Side chains at the interface between a minibinder and a cupin domain

The starting design is a helical minibinder of 90 residues, modelled against a cupin domain-containing protein from Alphaproteobacteria. All structures and binding outcomes here come from computation, and none has been measured.

Target sequence: MVVASRSGAKLNMNIAALKEKLAADGFREIDVLEWEADRFNETHSHPYTARAYILSGTLTVDCGTEATTCGKGDEFTLEPNIPHTERAGPEGVKFVFGIKR

Starting design: MPEIEAKAEKIAKVAYPLLQEAAKKYKKKLYITFKEVARLSYLALEQEVEEGLTLAELIEVLTSWISIQAPNLPDEVLEEIVEKAIKKVN

In silico complex, binder last:
């Protein structure tokens, strides 16, 4: 089950601050990604937790039973081993993400 | 670090053609580029130094990085490619 949520506090969209927040939460593999418009990642899963902060554009994550579209200012967390697809919106998506094993 | 950068490029030179070959075999779109494989290899090697990763952990870390950018290929295939690339360079 993908959980897309806005944190209870206003997100600081500063990349360095978001990277520090991910590191503080135990994420180790932290990077900034930019995917082109309409990129479609086919059904897959991973054995790690992924968390992303959307900086611009949109990303839709579909777990089959539920699809969630995240835009600027949104945080989502994907638990391990959940099959899902990902689609970048018509303007692409830029996000800070981290991996936690 | 120049040593880590050079090693990352060598890893990418082995891994990227194998990723392309796998994408063709499985008839899947490969979004990851050579430059991205090299950059992710650099990040994984940097983490290896900072955290004292074992070979198995390095393979796992780089496989994880690549799986984010190349999710259309099975994880087992990605891991085999990463392992082969790292071992060939080491």
């Amino acid at each position: 089950m993908v959980v897309a949520s806005r944190s209870g506090a206003k997100l600081n969209m500063n990349i360095a601050a978001l990277k520090e927040k991910l590191a503080a939460d135990g994420f180790r593999e932290i990077d900034v990604l930019e995917w082109e418009a309409d990129r479609f990642n086919e059904t897959h899963s991973h054995p790690y937790t992924a968390r992303a902060y959307i900086l611009s554009g949109t990303l839709t994550v579909d777990c089959g039973t539920e699809a969630t579209t995240c835009g600027k200012g949104d945080e989502f967390t994907l638990e391990p081993n959940i099959p899902h697809t990902e689609r970048a919106g018509p303007e692409g998506v830029k996000f800070v993400f981290g991996i936690k094993r | 670090m120049p040593e880590i950068e050079a090693k990352a490029e060598k890893i990418a030179k082995v891994a990227y053609p194998l990723l392309q070959e796998a994408a063709k075999k499985y008839k899947k779109k490969l979004y990851i580029t050579f430059k991205e494989v090299a950059r992710l290899s650099y990040l994984a090697l940097e983490q290896e130094v900072e955290e004292g990763l074992t070979l198995a952990e390095l393979i796992e870390v780089l496989t994880s990085w690549i799986s984010i950018q190349a999710p259309n290929l099975p994880d087992e295939v990605l891991e085999e490619i990463v392992e082969k690339a790292i071992k060939k360079v080491n």

The binder lays its third helix across the target's strands, with Trp65, Ile68 and Gln69 facing a surface that includes target Ile30, Leu33, Trp35, Phe97 and Ile99. From the second helix, binder Arg39 and Gln47 reach target Asp31 and Glu29. Binder loop residues Lys28, Tyr31, Pro71 and Asn72 meet the target between its Arg39 and His44.

Each variant is built on the best design so far, called the reference, and compared with it. Substitutions are always in the binder, and target residues are labelled as such.

1. Introducing Arg39→Tyr leaves the predicted affinity about the same. On the second helix, arginine forms a salt bridge with target Asp31, whereas tyrosine hydrogen-bonds to that aspartate and rests against it. A neutral donor with a broad ring can apparently stand in for the charge. The reference keeps arginine.

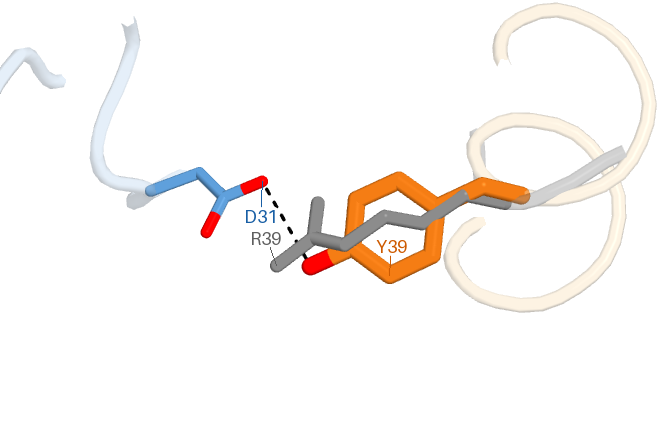
Arg39→Tyr beside target Asp31, with the old side chain in gray, the new one in orange and the target's residues in blue. These views use one predicted model apiece and draw its polar contacts as dashes; the text follows the consensus of the predictions, so the two can differ.

2. Should Lys28→Asn + Val61→Glu + Trp65→Tyr + Gln69→Met be made, predicted recognition of the target deteriorates sharply. In the reference, Lys28 pairs with target Glu42, Val61 and Trp65 lie against target Glu29, and Gln69 hydrogen-bonds to target Trp35 and Arg39. The variant has no reliable modelled placement. Losing polar partners and putting an acid beside an acid could both hurt, but no single substitution can be blamed.

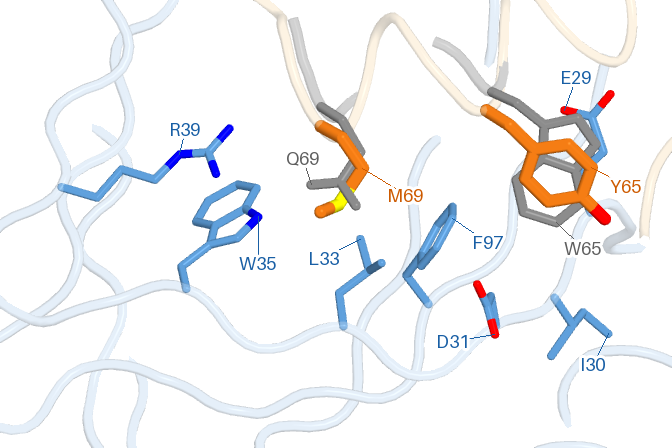
Trp65→Tyr + Gln69→Met, with target Glu29, Ile30, Asp31, Leu33, Trp35, Arg39 and Phe97.

3. Against the reference, the Gln47→Glu variant loses on predicted affinity. Glutamine, on the second helix, hydrogen-bonds to target Glu29. Glutamate finds a salt bridge with target Arg28 but also brings its negative charge close to Glu29. The repulsion and the lost hydrogen bond probably outweigh the new pairing, so glutamine stays.

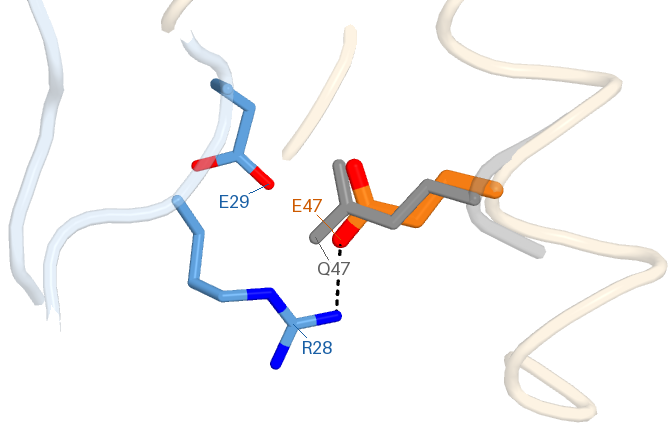
Gln47→Glu next to target Arg28 and Glu29.

4. Upon Tyr31→Val, the complex is predicted to form far less readily. This loop tyrosine leans on target Arg39 and hydrogen-bonds to the backbone of target Phe40. Valine has neither the reach nor the hydroxyl, which may account for the loss, although the variant's position is too uncertain to read new contacts.

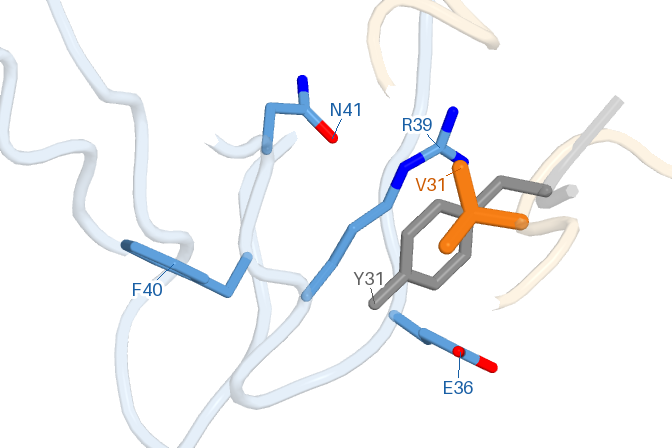
Tyr31→Val, with target Glu36, Arg39, Phe40 and Asn41.

5. Introducing Gln47→Lys + Ser64→Trp + Gln69→Glu + Asn72→Tyr greatly lowers the predicted affinity. All the original side chains make hydrogen bonds, including Ser64 to target Arg101 and Asn72 to the backbone of target Glu42. The replacements add bulk or charge, and no dependable arrangement of the complex emerges. Their separate effects cannot be told apart.

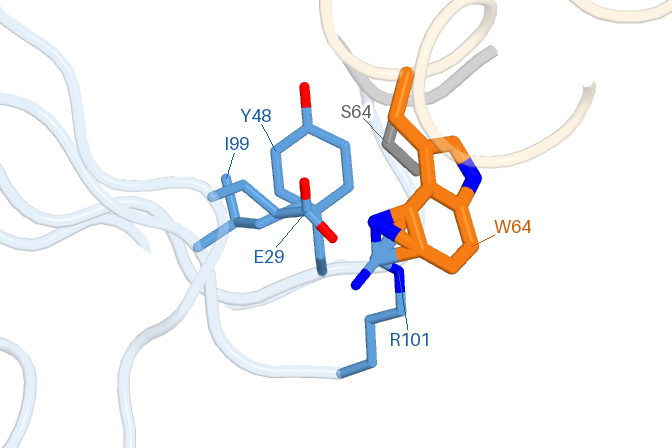
Ser64→Trp among target Glu29, Tyr48, Ile99 and Arg101.

6. Should Tyr31→Phe + Leu43→Trp + Gln69→Asn + Asp75→Gln be made, recognition is expected to deteriorate severely. Phenylalanine lacks the hydroxyl that reaches the target backbone, and asparagine shortens a well-connected side chain. Leu43 only grazes target Asp31, as Asp75 does the target loop from Ser45 to Pro47. With no trustworthy model of the bound variant, the cause stays open, and the starting design remains the reference.

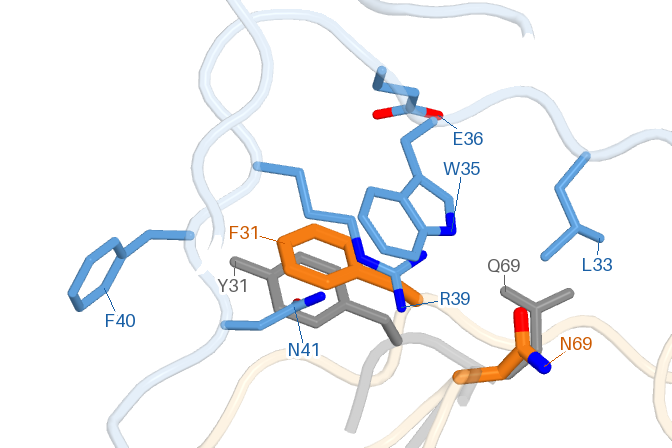
Tyr31→Phe + Gln69→Asn, with target Leu33, Trp35, Glu36, Arg39, Phe40 and Asn41.

7. Against the reference, the Trp65→Lys variant wins on predicted affinity. Tryptophan, in the middle of the third helix, covers target Glu29, Ile30, Asp31 and Phe97. Lysine trades that coverage for a salt bridge with Glu29. Binder Lys28 and Tyr31 gain packing, while Ser64, Ser67 and Ile68 lose some contacts. The acidic surroundings may suit a cation better than a bulky indole. This variant becomes the reference.

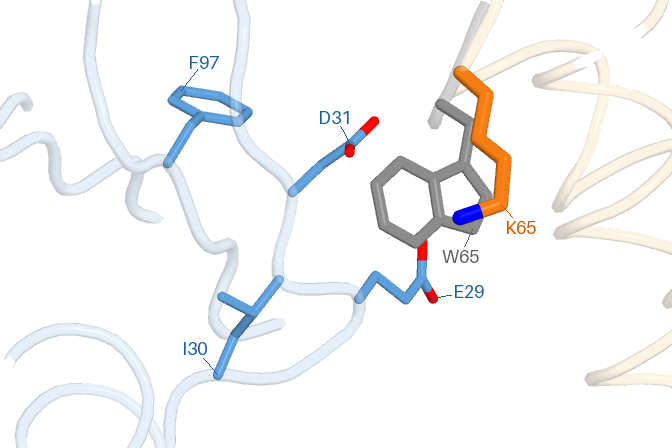
Trp65→Lys facing target Glu29, Ile30, Asp31 and Phe97.

8. Upon Val61→Ala, the modelled complex forms less readily. One helical turn from Lys65, valine now only brushes target Glu29 and Arg101, and alanine retains just the faint contact with Glu29. So small a difference does not readily explain the loss. Valine is kept.

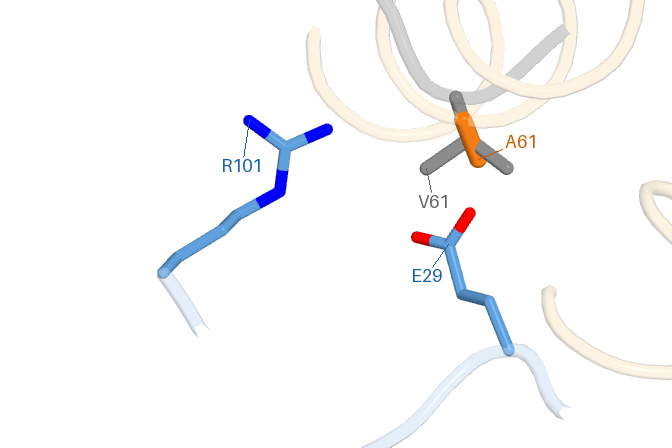
Val61→Ala near target Glu29 and Arg101.

9. Introducing Arg39→Gln lowers the predicted affinity considerably. The salt bridge with target Asp31 disappears, and glutamine finds no lasting partner. Binder Lys65 picks up Asp31 and Ser64 bonds to target Glu29, but Lys28, Tyr31 and Gln47 lose packing. Since tyrosine was tolerated earlier, position 39 seems to need a side chain that engages Asp31, whether charged or not.

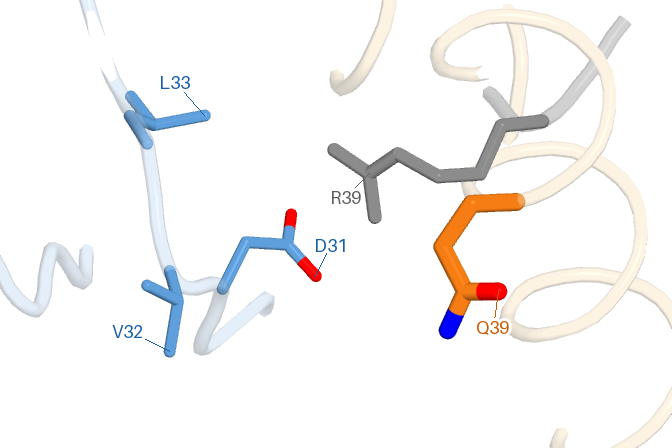
Arg39→Gln, with target Asp31, Val32 and Leu33.

10. Should Gln69→Asn be made, predicted recognition continues essentially unaltered. At the end of the third helix, the shorter amide gives up packing against target Leu33 but preserves the hydrogen bond to target Trp35 and the backbone hydrogen bond with target Arg39. These bonds appear to matter more than length. The reference retains glutamine.

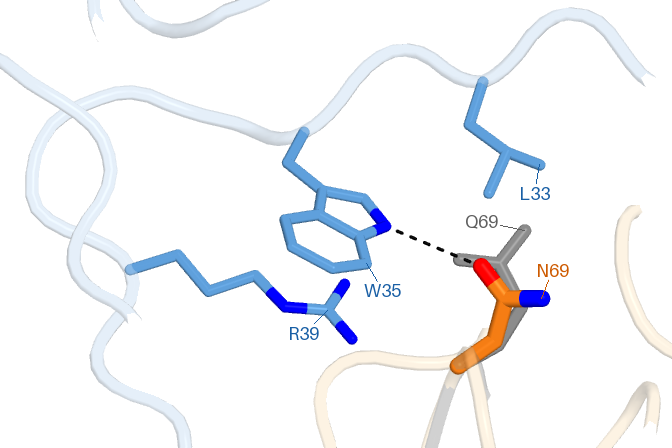
Gln69→Asn beside target Leu33, Trp35 and Arg39.

11. Against the reference, the Asn72→Arg variant loses heavily on predicted affinity. Arginine still lies against target Glu42, but it drops asparagine's hydrogen bond to that residue's backbone and forms no salt bridge in return. Binder Tyr31 also loses its bond to target Phe40, and a new pairing of binder Lys29 with target Glu36 does not compensate. Fit in this loop seems to count for more than opposite charge.

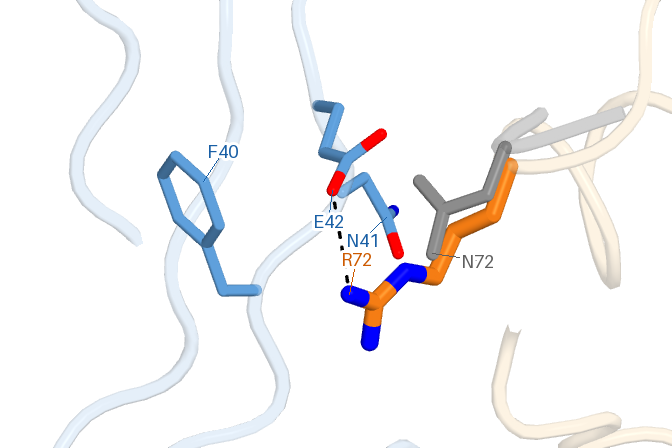
Asn72→Arg, with target Phe40, Asn41 and Glu42.

12. Upon Asp75→Tyr, the complex is predicted to form more readily. From the fourth helix, aspartate scarcely reaches target Ser45, whereas tyrosine settles against target His46 and Pro47. Aromatic rings pair well with histidine and proline, so this likely extends the interface. Binder Glu60, Val61 and Ser64 also gain contacts, though Tyr31 leaves target Glu36. The new reference carries both Lys65 and Tyr75.

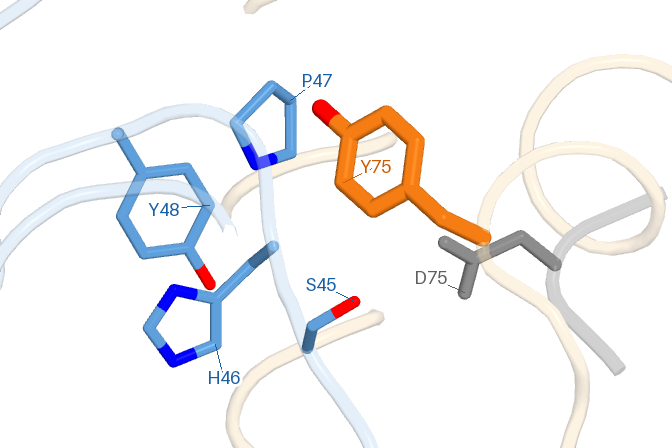
Asp75→Tyr along the target loop of Ser45, His46, Pro47 and Tyr48.

13. Introducing Ala70→Glu sharply lowers the predicted affinity. Both side chains make only glancing contact with target Arg39. Elsewhere, binder Tyr75 slips off target His46 and Lys29 pairs with target Glu36. Direct contacts explain little here, though a larger, charged residue may disturb the loop after the third helix. Alanine stays.

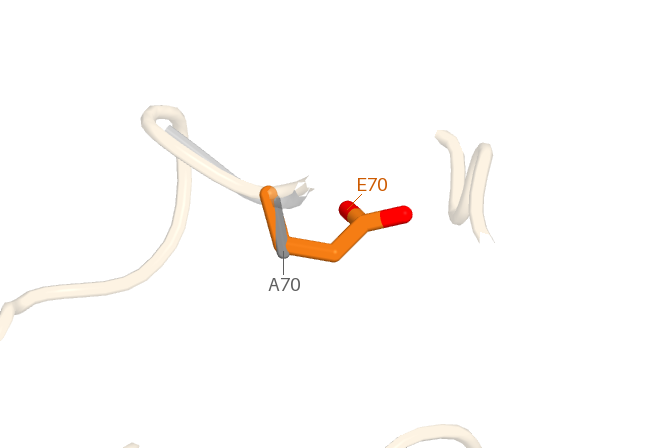
Ala70→Glu, with no target residue close enough to be drawn.

14. Should Asn72→Val be made, computed recognition deteriorates greatly. Valine nestles against target Asn41 and Glu42, but its side chain cannot hydrogen-bond to the Glu42 backbone. Other contacts reshuffle, with binder Gln47 losing its bond to target Glu29 and Tyr75 leaving target His46. Arginine and valine are very different yet forfeit the same backbone bond, which points to it as the reason asparagine is favored.

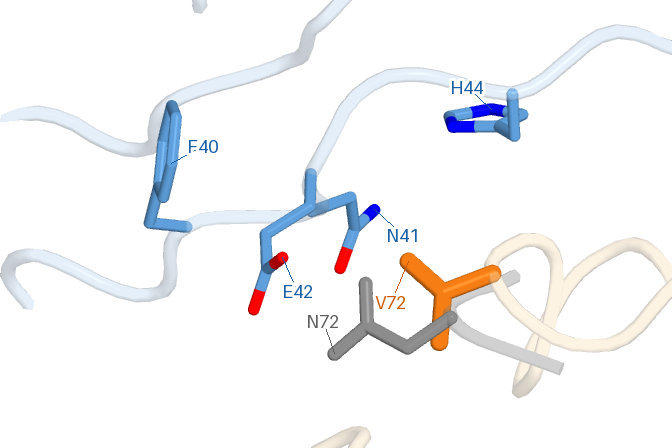
Asn72→Val, with target Phe40, Asn41, Glu42 and His44.

15. Against the reference, the Ser64→Ala variant roughly ties on predicted affinity. Alanine preserves the third helix's packing against target Tyr48, while target Arg101 loses both its hydrogen bond from serine and its salt bridge with binder Glu60. Those links seem to contribute little, perhaps because water competes for them. The reference is unchanged.

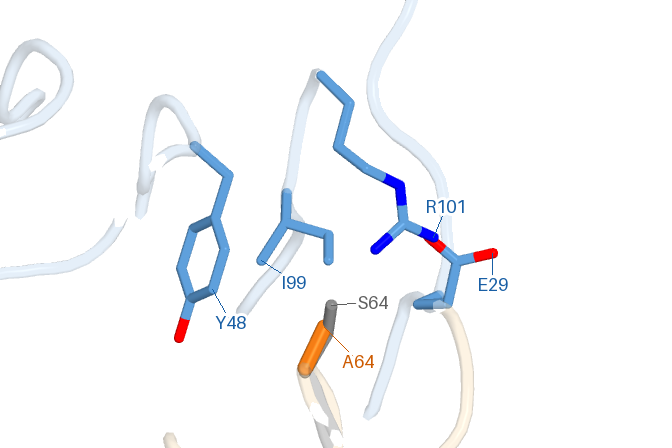
Ser64→Ala among target Glu29, Tyr48, Ile99 and Arg101.

16. Upon Leu43→Phe, the modelled complex forms about as readily. Leucine, on the second helix, is at the fringe of target Asp31, and phenylalanine makes no persistent contact. Little is lost or gained, and leucine stays.

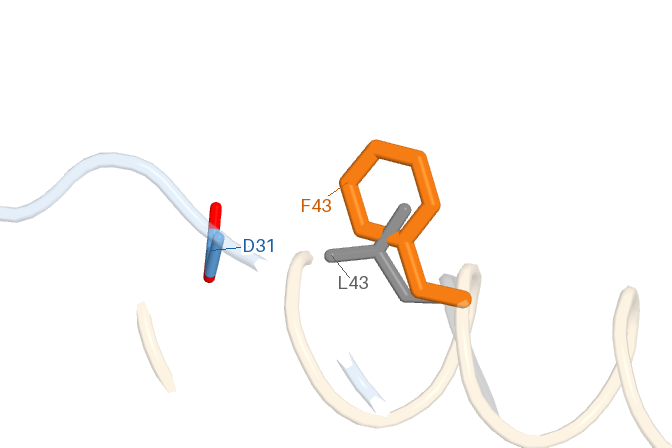
Leu43→Phe near target Asp31.

17. Introducing Leu40→Phe + Val61→Ala + Ser64→Gly + Lys65→Tyr raises the predicted affinity. Where lysine lies against target Glu29 alone, tyrosine also reaches target Ile30 and Phe97 and hydrogen-bonds to the Ile30 backbone. Ala61 keeps contact with Glu29, Gly64 gives up serine's packing and hydrogen bond, and Phe40, like the leucine before it, remains peripheral. Binder Leu43 and Ile68 gain packing on target Asp31 and Leu33, although binder Arg39 nears the like charge of target Lys19. Smaller neighbors may make room for the ring, but no substitution can be credited alone. Context evidently matters, since Ala61 loses by itself in variant 8 and Tyr65 is part of the loss in variant 2. All four are carried forward.

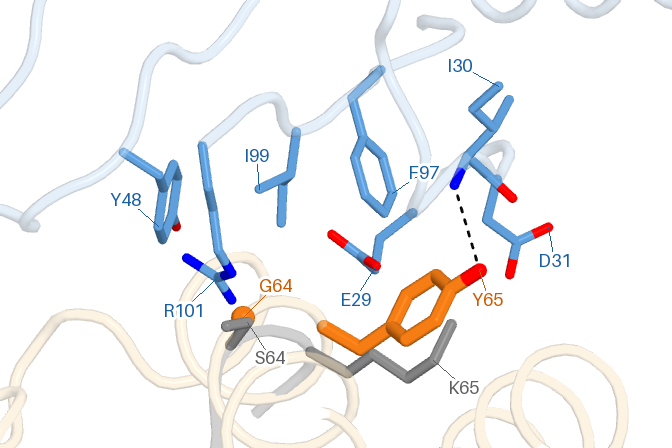
Lys65→Tyr + Ser64→Gly, with target Glu29, Ile30, Asp31, Tyr48, Phe97, Ile99 and Arg101.

This last variant is the best overall, with a confidently modelled interface and predicted binding far better than the start. Its net changes are Leu40→Phe + Val61→Ala + Ser64→Gly + Trp65→Tyr + Asp75→Tyr.

Final design: MPEIEAKAEKIAKVAYPLLQEAAKKYKKKLYITFKEVARFSYLALEQEVEEGLTLAELIEALTGYISIQAPNLPYEVLEEIVEKAIKKVN

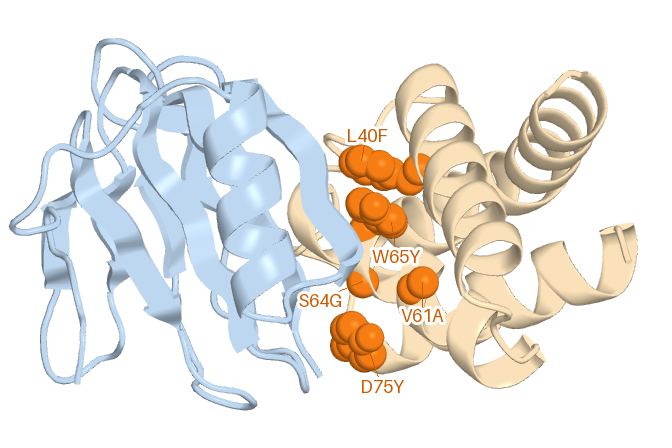
The whole final complex, with the target in pale blue, the binder in pale orange and the side chains that differ from the start as orange spheres.

For this target, the predictions favor a third helix that combines packing with hydrogen bonds to the strands. Binder position 65 does well with lysine beside target Glu29, or with tyrosine when accompanied by Phe40, Ala61 and Gly64. Binder Ile68, never varied, covers the hydrophobic patch of target Leu33, Tyr48, Phe97 and Ile99. Position 69 accepts either amide side chain to reach target Trp35, and position 64 can be small and do without a hydroxyl.

Around that center, the predictions favor arginine or tyrosine at binder position 39 to engage target Asp31, neutral glutamine at 47 beside target Glu29, tyrosine at 31 against target Arg39, asparagine at 72 for the target's Glu42 backbone, and tyrosine at 75 over target His46 and Pro47. They argue against glutamate at 47 or 70, shrinking Tyr31 to valine, trimming Val61 on its own, and any replacement that leaves position 39 without its aspartate or position 72 without its backbone hydrogen bond.